# Editing a helical minibinder against a DUF2493 protein

The starting design is a 64-residue minibinder that lays two helices against a helical surface of its target, a DUF2493 domain-containing protein from Candidatus Saccharibacteria. All structures and binding effects here are computational predictions, with no experimental measurements behind them.

Target sequence: MKWLAVVGTREVNDIIRRDIERFVGQKITEGSGIVSGGATGADHEAARLAYEYGLEAARFRIFLPVELELYCQALYDRAADGKCRQDDAIATIALLRDIAKNRSGVLYDTTEFTEVNAESFHARNCQIVALADELVAFRVNYSPGTTFTIDQAQEKGIPVKVFDYTID

Starting design: NPEIQRQQREVREAMRATEAEYRRKFLALRAAGASSGELDRLTYKLAEIFFGLHAQLKALQAME

Computed backbone of the complex, before any changes:
């Protein structure tokens, strides 16, 4: 069994969502495990697909930068500040709580960090890449964050597939 | 201020209730085979209520 890491934009449109569903759905059907972060956008879509396909902890992982309740509060604060869409935030949190309740062992939120910041995000991304046997990225406007994770996977020497989008 | 703290507690309780209502309704609609559009409409509606309460909480916190 091979782990597919899914990374990318924190906001998806219908085109990007369709690409995620097609590519990641095919990988799930082929027997891949899915690993991602708990962010909105590409992370959310990958987690939703894995959950809907009925994947359990043996094939499904979500790494969070902090404990789930702290992460939820940080994401709601970001949405309130206009740094992500409010409807995306509540949908992602609801999904993460469902996974925590109904898919034991999928969420990894036991970390040394108590704040969502650059350091805790970096540590979380290292865990994702460390598990990954391959990585797919859904990158919008050459986002530095997504690009950094792509570079980490390339340095590891695993296969990397990049879907690039330019959005005004 | 004890009154501001009481009001904060009441708003936090309303926020938790709104999130719980969203989760319950989302799961019920999902189990009933609701379309993605129907799920999106529910999500937007409850997000509006939730973030209205969140704004009230932030205003109360600024008064403390």
């Amino acid at each position: 069994m091979k782990w597919l890491a899914v990374v990318g934009t924190r906001e998806v449109n219908d085109i990007i969502r369709r690409d995620i569903e097609r590519f990641v759905g095919q990988k799930i059907t082929e027997g891949s495990g899915i690993v991602s972060g708990g962010a909105t956008g590409a992370d959310h879509e990958a987690a939703r697909l894995a959950y809907e396909y009925g994947l359990e902890a043996a094939r499904f992982r979500i790494f969070l930068p902090v404990e789930l309740e702290l992460y939820c509060q940080a994401l709601y604060d970001r949405a309130a500040d206009g740094k992500c869409r409010q409807d995306d935030a509540i949908a992602t949190i609801a999904l993460l709580r469902d996974i925590a309740k109904n898919r034991s062992g999928v969420l990894y939120d036991t970390t040394e960090f108590t704040e969502v910041n650059a350091e805790s995000f970096h540590a979380r991304n290292c865990q994702i890449v460390a598990l990954a046997d391959e990585l797919v990225a859904f990158r919008v406007n050459y986002s530095p964050g997504t690009t950094f994770t792509i570079d980490q996977a390339q340095e590891k020497g695993i296969p990397v597939k990049v879907f690039d989008y330019t959005i005004d | 201020n004890p009154e501001i703290q009481r009001q904060q507690r009441e708003v936090r309780e309303a926020m938790r209730a709104t999130e719980a209502e969203y989760r319950r309704k989302f799961l019920a609609l999902r189990a009933a085979g609701a379309s993605s559009g129907e799920l999106d409409r529910l999500t937007y509606k409850l997000a509006e209520i939730f973030f209205g309460l969140h704004a009230q909480l932030k205003a109360l916190q600024a008064m403390e």

On binder helix 1, Glu19 reaches target Tyr76 and Arg97, Tyr22 and Arg23 rest against target Ala94, and Arg30 pairs with target Glu52. On helix 2, Thr43 and Ala47 meet target Asp87, Phe50 and Phe51 lie against target Tyr76, and His54 and Lys58 engage target Asp77. All edits are to the binder.

## 1. Arg30 to Ile and Leu46 to Lys

With Arg30 to Ile and Leu46 to Lys in place, the binder is predicted to bind more loosely. Isoleucine cannot keep Arg30's salt bridge to target Glu52, and lysine puts a charge where Leu46 grazes hydrophobic target Ile90. Either could matter, but the variant cannot be placed reliably. The start remains the running best.

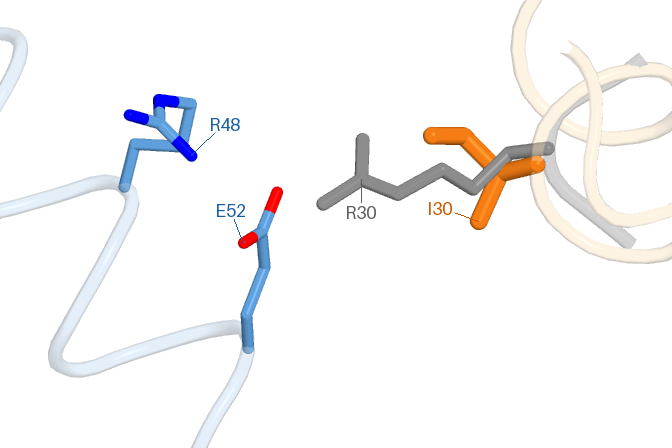
Arg30 to Ile, overlaid on the earlier pose, with the old side chain gray, the new one orange, and target Arg48 and Glu52 blue. In every panel, a dashed line is a polar contact in that particular model; the text counts only contacts that most of the models share.

## 2. Ala47 to Thr and Phe50 to Glu

Judged against the running best, Ala47 to Thr with Phe50 to Glu diminishes predicted binding, and both are dropped. Ala47 sits against target Asp87, and Phe50 against target Tyr76 and Ile90. A carboxylate may suit that nonpolar patch poorly, although the new pose is uncertain and the edits' effects cannot be separated.

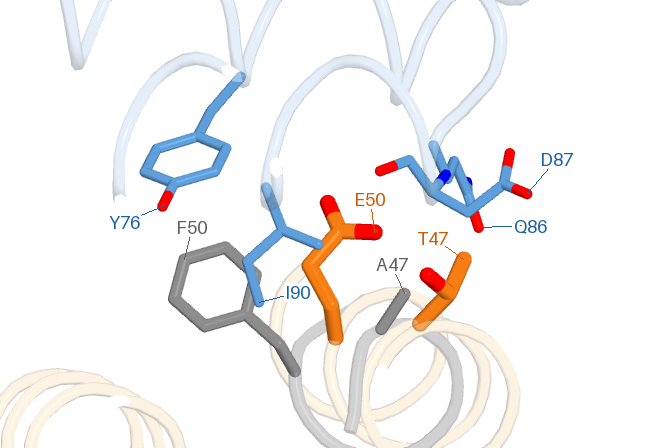
Phe50 to Glu and Ala47 to Thr, overlaid on the earlier pose, with target Tyr76, Gln86, Asp87 and Ile90.

## 3. Arg16 to Leu

For Arg16 to Leu, the prediction is reduced binding, so arginine stays. This helix 1 residue has no steady target partner here, and the variant has no dependable pose, so contacts do not explain the loss.

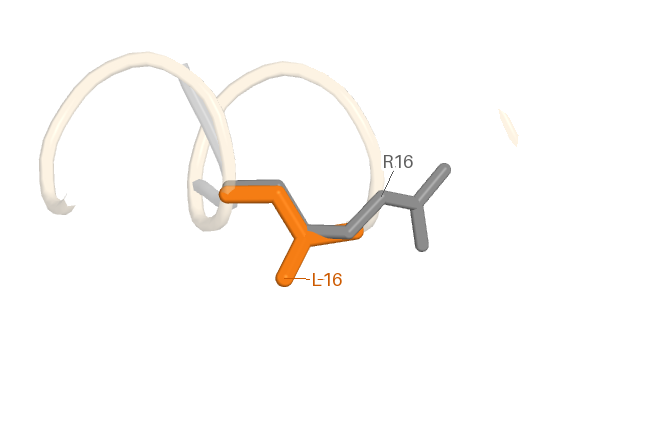
Arg16 to Leu, overlaid on the earlier pose, with no target residue close enough to draw.

## 4. Arg23 to Leu

Once Arg23 to Leu is made, the binder is predicted to bind far more tightly, giving a new running best. Arg23 touches target Ala94 but sits near the like charge of target Arg97. Leucine fits against target Ala94, Leu95 and Asp98, probably relieving repulsion while improving packing. Binder Glu19, Phe26 and Leu27 gain contacts with target Ala94, Arg48 and Tyr51, respectively, while Ala47 leaves target Asp87.

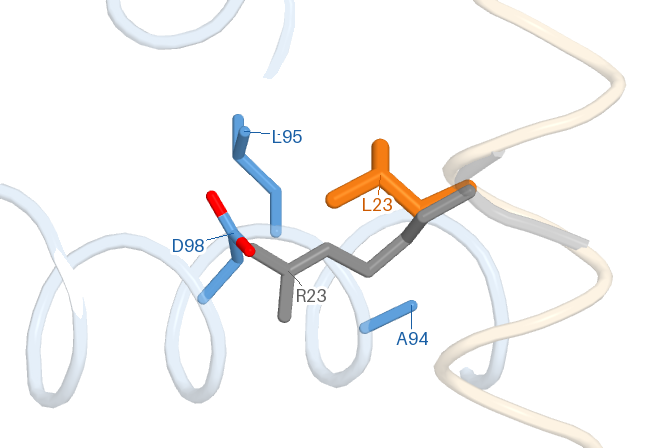
Arg23 to Leu, with the old binder overlaid on the new pose, beside target Ala94, Leu95 and Asp98.

## 5. Arg16 to Lys and Thr43 to Ile

Against the running best, Arg16 to Lys with Thr43 to Ile greatly diminishes predicted binding, and neither is kept. Arg16 now forms a salt bridge with target Glu69, which lysine might not reproduce. Isoleucine adds nonpolar bulk where Thr43 meets charged target Asp87. With two edits and no trustworthy pose, the cause stays open.

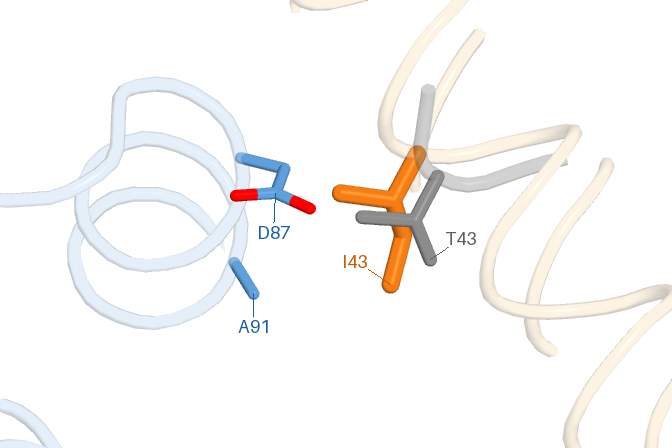
Thr43 to Ile, with target Asp87 and Ala91.

## 6. Phe50 to Trp

The call on Phe50 to Trp is a large predicted loss of binding, so it is set aside. Tryptophan keeps the contacts with target Tyr76 and Ile90 and adds Ile93. However, binder Glu19 loses its packing against target Tyr76 and Arg97, and His54 replaces it as Tyr76's hydrogen-bond partner. The larger ring seems to disturb its neighbours.

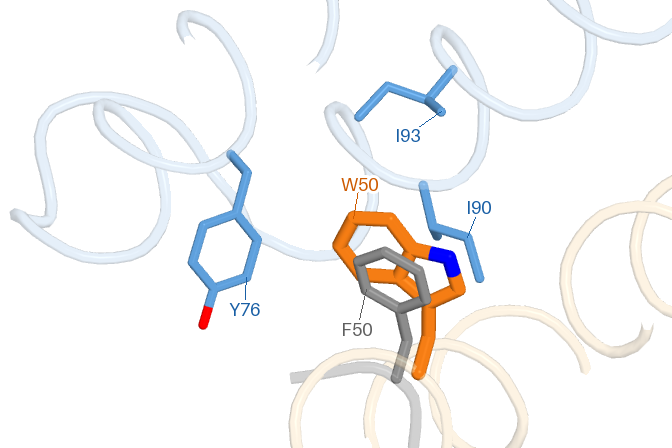
Phe50 to Trp, with target Tyr76, Ile90 and Ile93.

## 7. Tyr44 to Ser

With Tyr44 to Ser, the binder is expected to bind more tightly, and the edit carries forward. Tyrosine only brushes target Asp87, whereas serine hydrogen-bonds to it. The short side chain probably positions its hydroxyl better for the carboxylate. Binder Ala47 also returns to target Asp87, though Glu19 loses packing against target Tyr76 and Arg97.

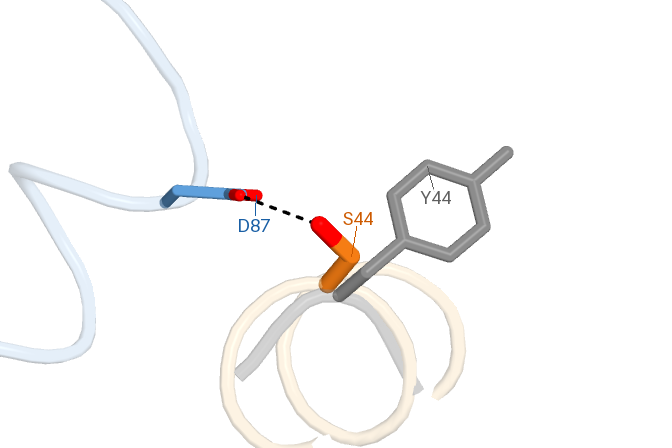
Tyr44 to Ser, with target Asp87.

## 8. His54 to Phe

Compared with the running best, His54 to Phe leaves predicted binding about the same and is not kept. Both rings touch target Tyr76, but phenylalanine trades the hydrogen bond to target Asp77 for packing against Asp77 and Ala80. The gain and loss may cancel.

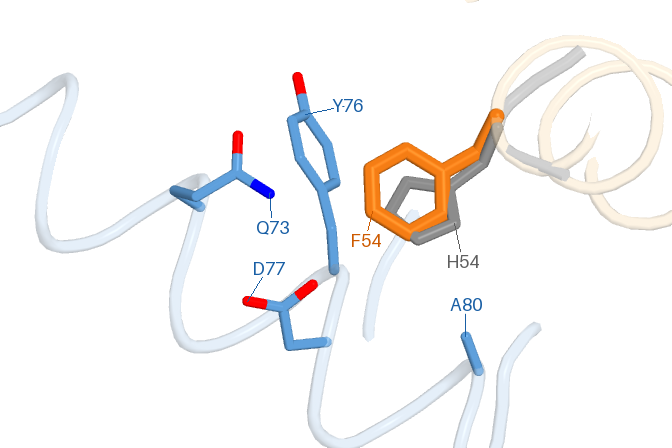
His54 to Phe, with target Gln73, Tyr76, Asp77 and Ala80.

## 9. Ser36 to Gln

For Ser36 to Gln, the prediction is essentially unchanged binding, so serine stays. On helix 2, serine skims target Asp14, while the longer glutamine reaches target Arg17. That peripheral contact appears to add little alone.

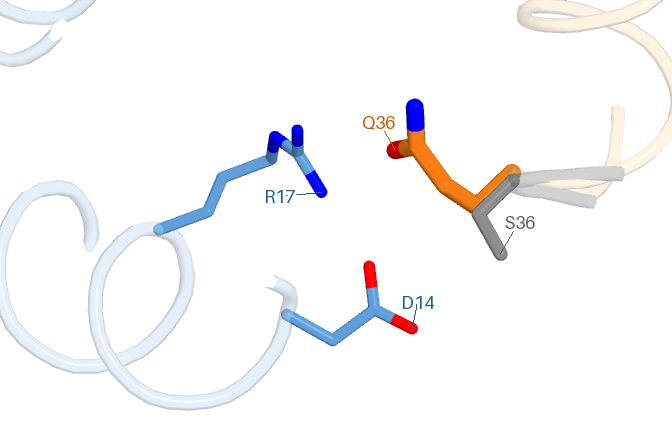
Ser36 to Gln, with target Asp14 and Arg17.

## 10. Thr43 to Ser

After Thr43 to Ser, the binder is predicted to bind much as before, and the running best stands. Without the methyl group, this residue scarcely reaches target Asp87, and binder Ser44 loses its hydrogen bond there. New packing elsewhere, including binder Arg30 against target Arg48 and Glu52, may compensate.

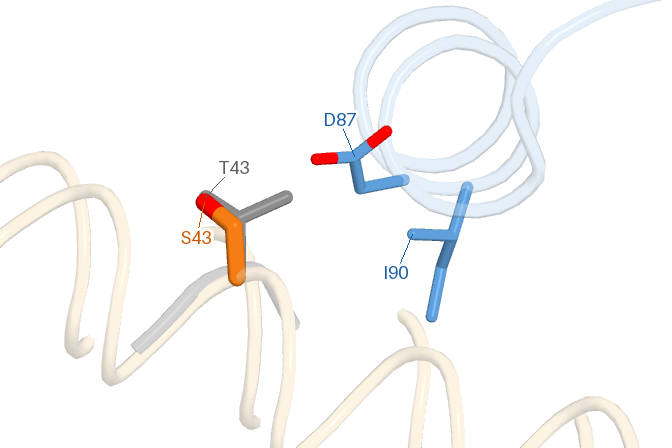
Thr43 to Ser, with target Asp87 and Ile90.

## 11. Ser36 to Gln and Phe50 to Gly

Judged against the running best, Ser36 to Gln with Phe50 to Gly improves predicted binding, and both carry forward. Gln36 again reaches target Arg17. Glycine gives up most of the ring's contact with target Tyr76 and Ile90, but binder Met15, Glu19 and Ala47 gain packing against target Tyr76, Ile93 and Ile90, respectively.

Because Ser36 to Gln alone is neutral, the gain likely depends on Gly50, alone or in combination. Removing the ring may let its neighbours settle closer, which would also fit the loss with tryptophan.

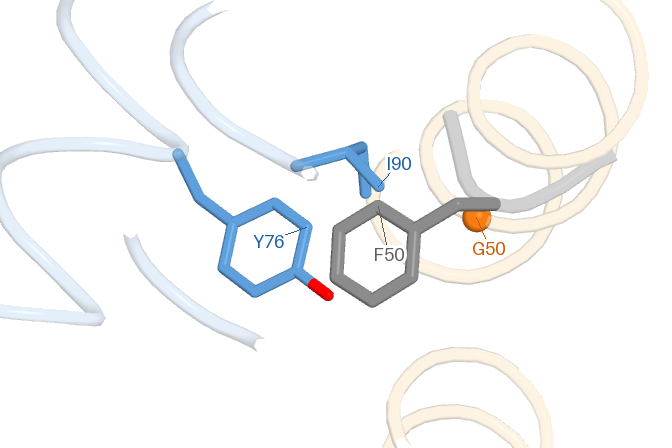
Phe50 to Gly, with target Tyr76 and Ile90.

## 12. Phe51 to Gly

The call on Phe51 to Gly is little predicted change, and phenylalanine stays. Its ring touches target Tyr76, Ala79, Ala80, Gln86, Ala89 and Ile90, whereas glycine only grazes Gln86. The contacts do not explain why losing so much packing is tolerated.

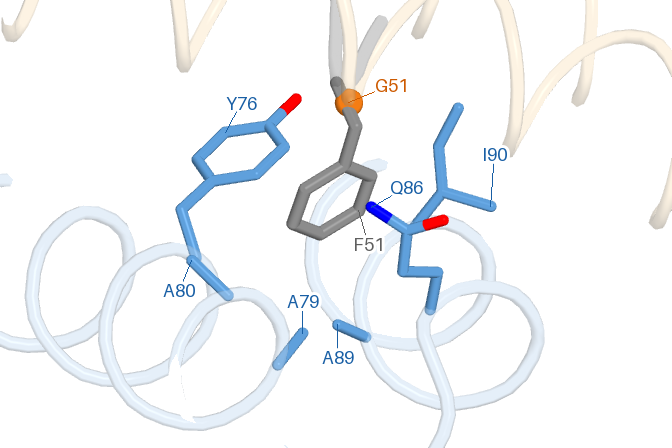
Phe51 to Gly, with target Tyr76, Ala79, Ala80, Gln86, Ala89 and Ile90.

## 13. Arg16 to Trp

With Arg16 to Trp, the binder is expected to bind about as before, so the edit is left out. Arg16 has already lost its salt bridge to target Glu69 in trial 11. Tryptophan keeps the packing against target Arg97 and removes the like charge, apparently to little net effect.

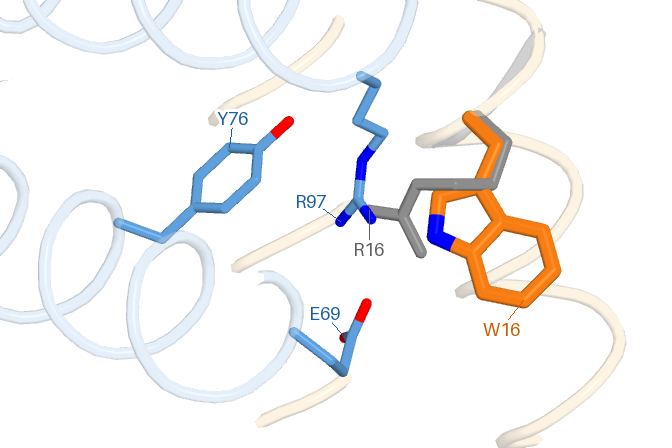
Arg16 to Trp, with target Glu69, Tyr76 and Arg97.

## 14. Gln36 to Glu

Relative to the running best, Gln36 to Glu makes little difference to predicted binding and is not retained. Glutamate loses the contact with target Arg17 and lies near negatively charged target Asp14. Solvent at this edge may soften the repulsion.

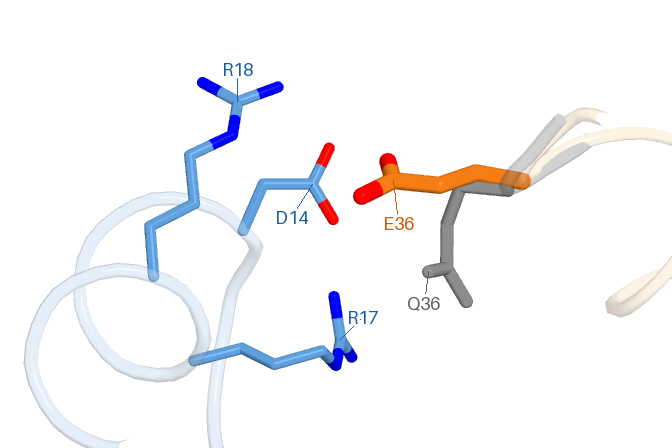
Gln36 to Glu, with target Asp14, Arg17 and Arg18.

## 15. Glu19 to Tyr and Phe51 to Tyr

For Glu19 to Tyr with Phe51 to Tyr, the prediction is sharply reduced binding, and both are dropped. Glu19 hydrogen-bonds to target Tyr76 and forms a salt bridge with target Arg97, a charge pairing that bulky, neutral tyrosine cannot supply. The other edit adds a hydroxyl to a closely surrounded ring. Either could be responsible, and the variant's placement is uncertain.

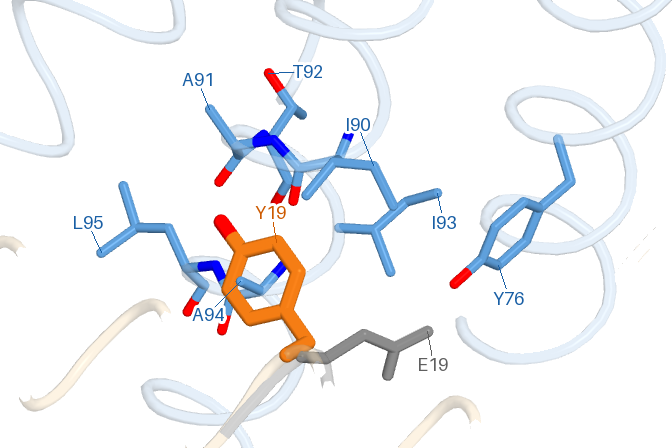
Glu19 to Tyr, overlaid on the earlier pose, with target Tyr76 and Ile90 through Leu95.

## 16. Arg30 to Lys

Once Arg30 to Lys is made, the binder is predicted to bind much as before, and arginine stays. Arginine forms salt bridges with target Glu21 and Glu52, while lysine keeps only the latter. Both sit near positively charged target Arg48. Pairing with target Glu52 may be sufficient.

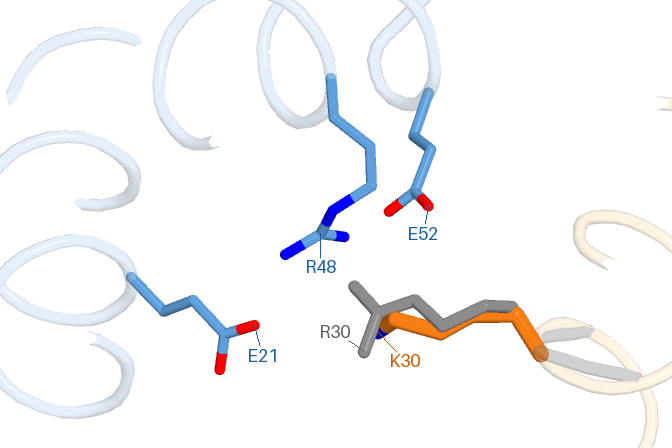
Arg30 to Lys, with target Glu21, Arg48 and Glu52.

## 17. Gln36 to Tyr

Against the running best, Gln36 to Tyr diminishes predicted binding and is dropped. Tyrosine keeps the contact with target Arg17 and adds a hydrogen bond to target Glu21, but binder Tyr22 and Phe51 both lose target Ile90. Accommodating the ring at the edge may cost packing at the centre.

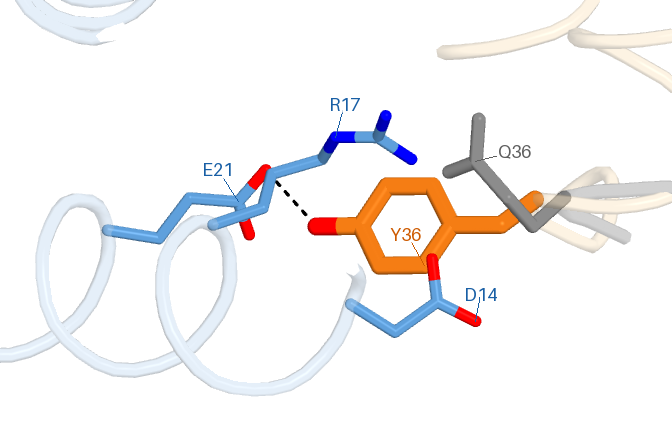
Gln36 to Tyr, with target Asp14, Arg17 and Glu21.

## The resulting design

The overall best comes from trial 11 and carries Arg23 to Leu, Ser36 to Gln, Tyr44 to Ser and Phe50 to Gly. It is predicted to bind far better than the start, with a confidently modelled interface.

Final design: NPEIQRQQREVREAMRATEAEYLRKFLALRAAGASQGELDRLTSKLAEIGFGLHAQLKALQAME

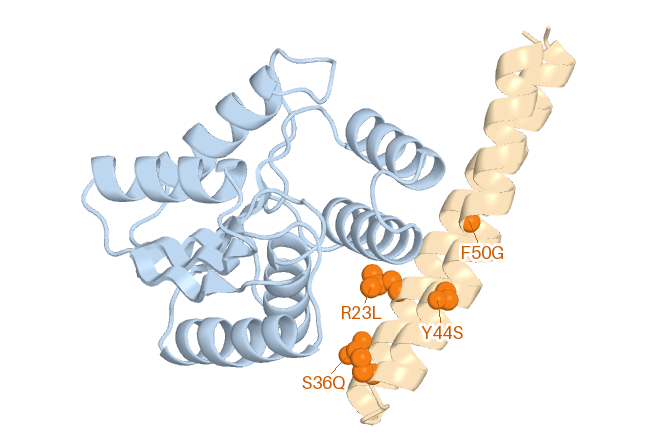
The whole final complex, with the target pale blue, the binder pale orange, and side chains that differ from the start as orange spheres.

## What this target wants from a binder

On binder helix 1, the predictions favor nonpolar leucine at position 23, against target Ala94 and Leu95, with Tyr22, Phe26 and Leu27 packing alongside. The favored design also keeps an acid at 19 for target Tyr76 and Arg97, and a positive charge at 30 for target Glu52, where arginine or lysine serves.

On helix 2, they favor a small hydrogen-bond donor at 44 for target Asp87 and minimal bulk at 50, tested alongside Gln36. Binder His54 and Lys58 provide polar partners for target Asp77, though phenylalanine is tolerated at 54. Binder Phe51 packs broadly yet appears dispensable.

The predictions argue against arginine at binder position 23, leucine at 16 in the starting design, tryptophan at 50 and tyrosine at 36. The last two add local contacts while others are lost around target Tyr76 or Ile90, so a larger side chain is best judged by its effect on the whole interface.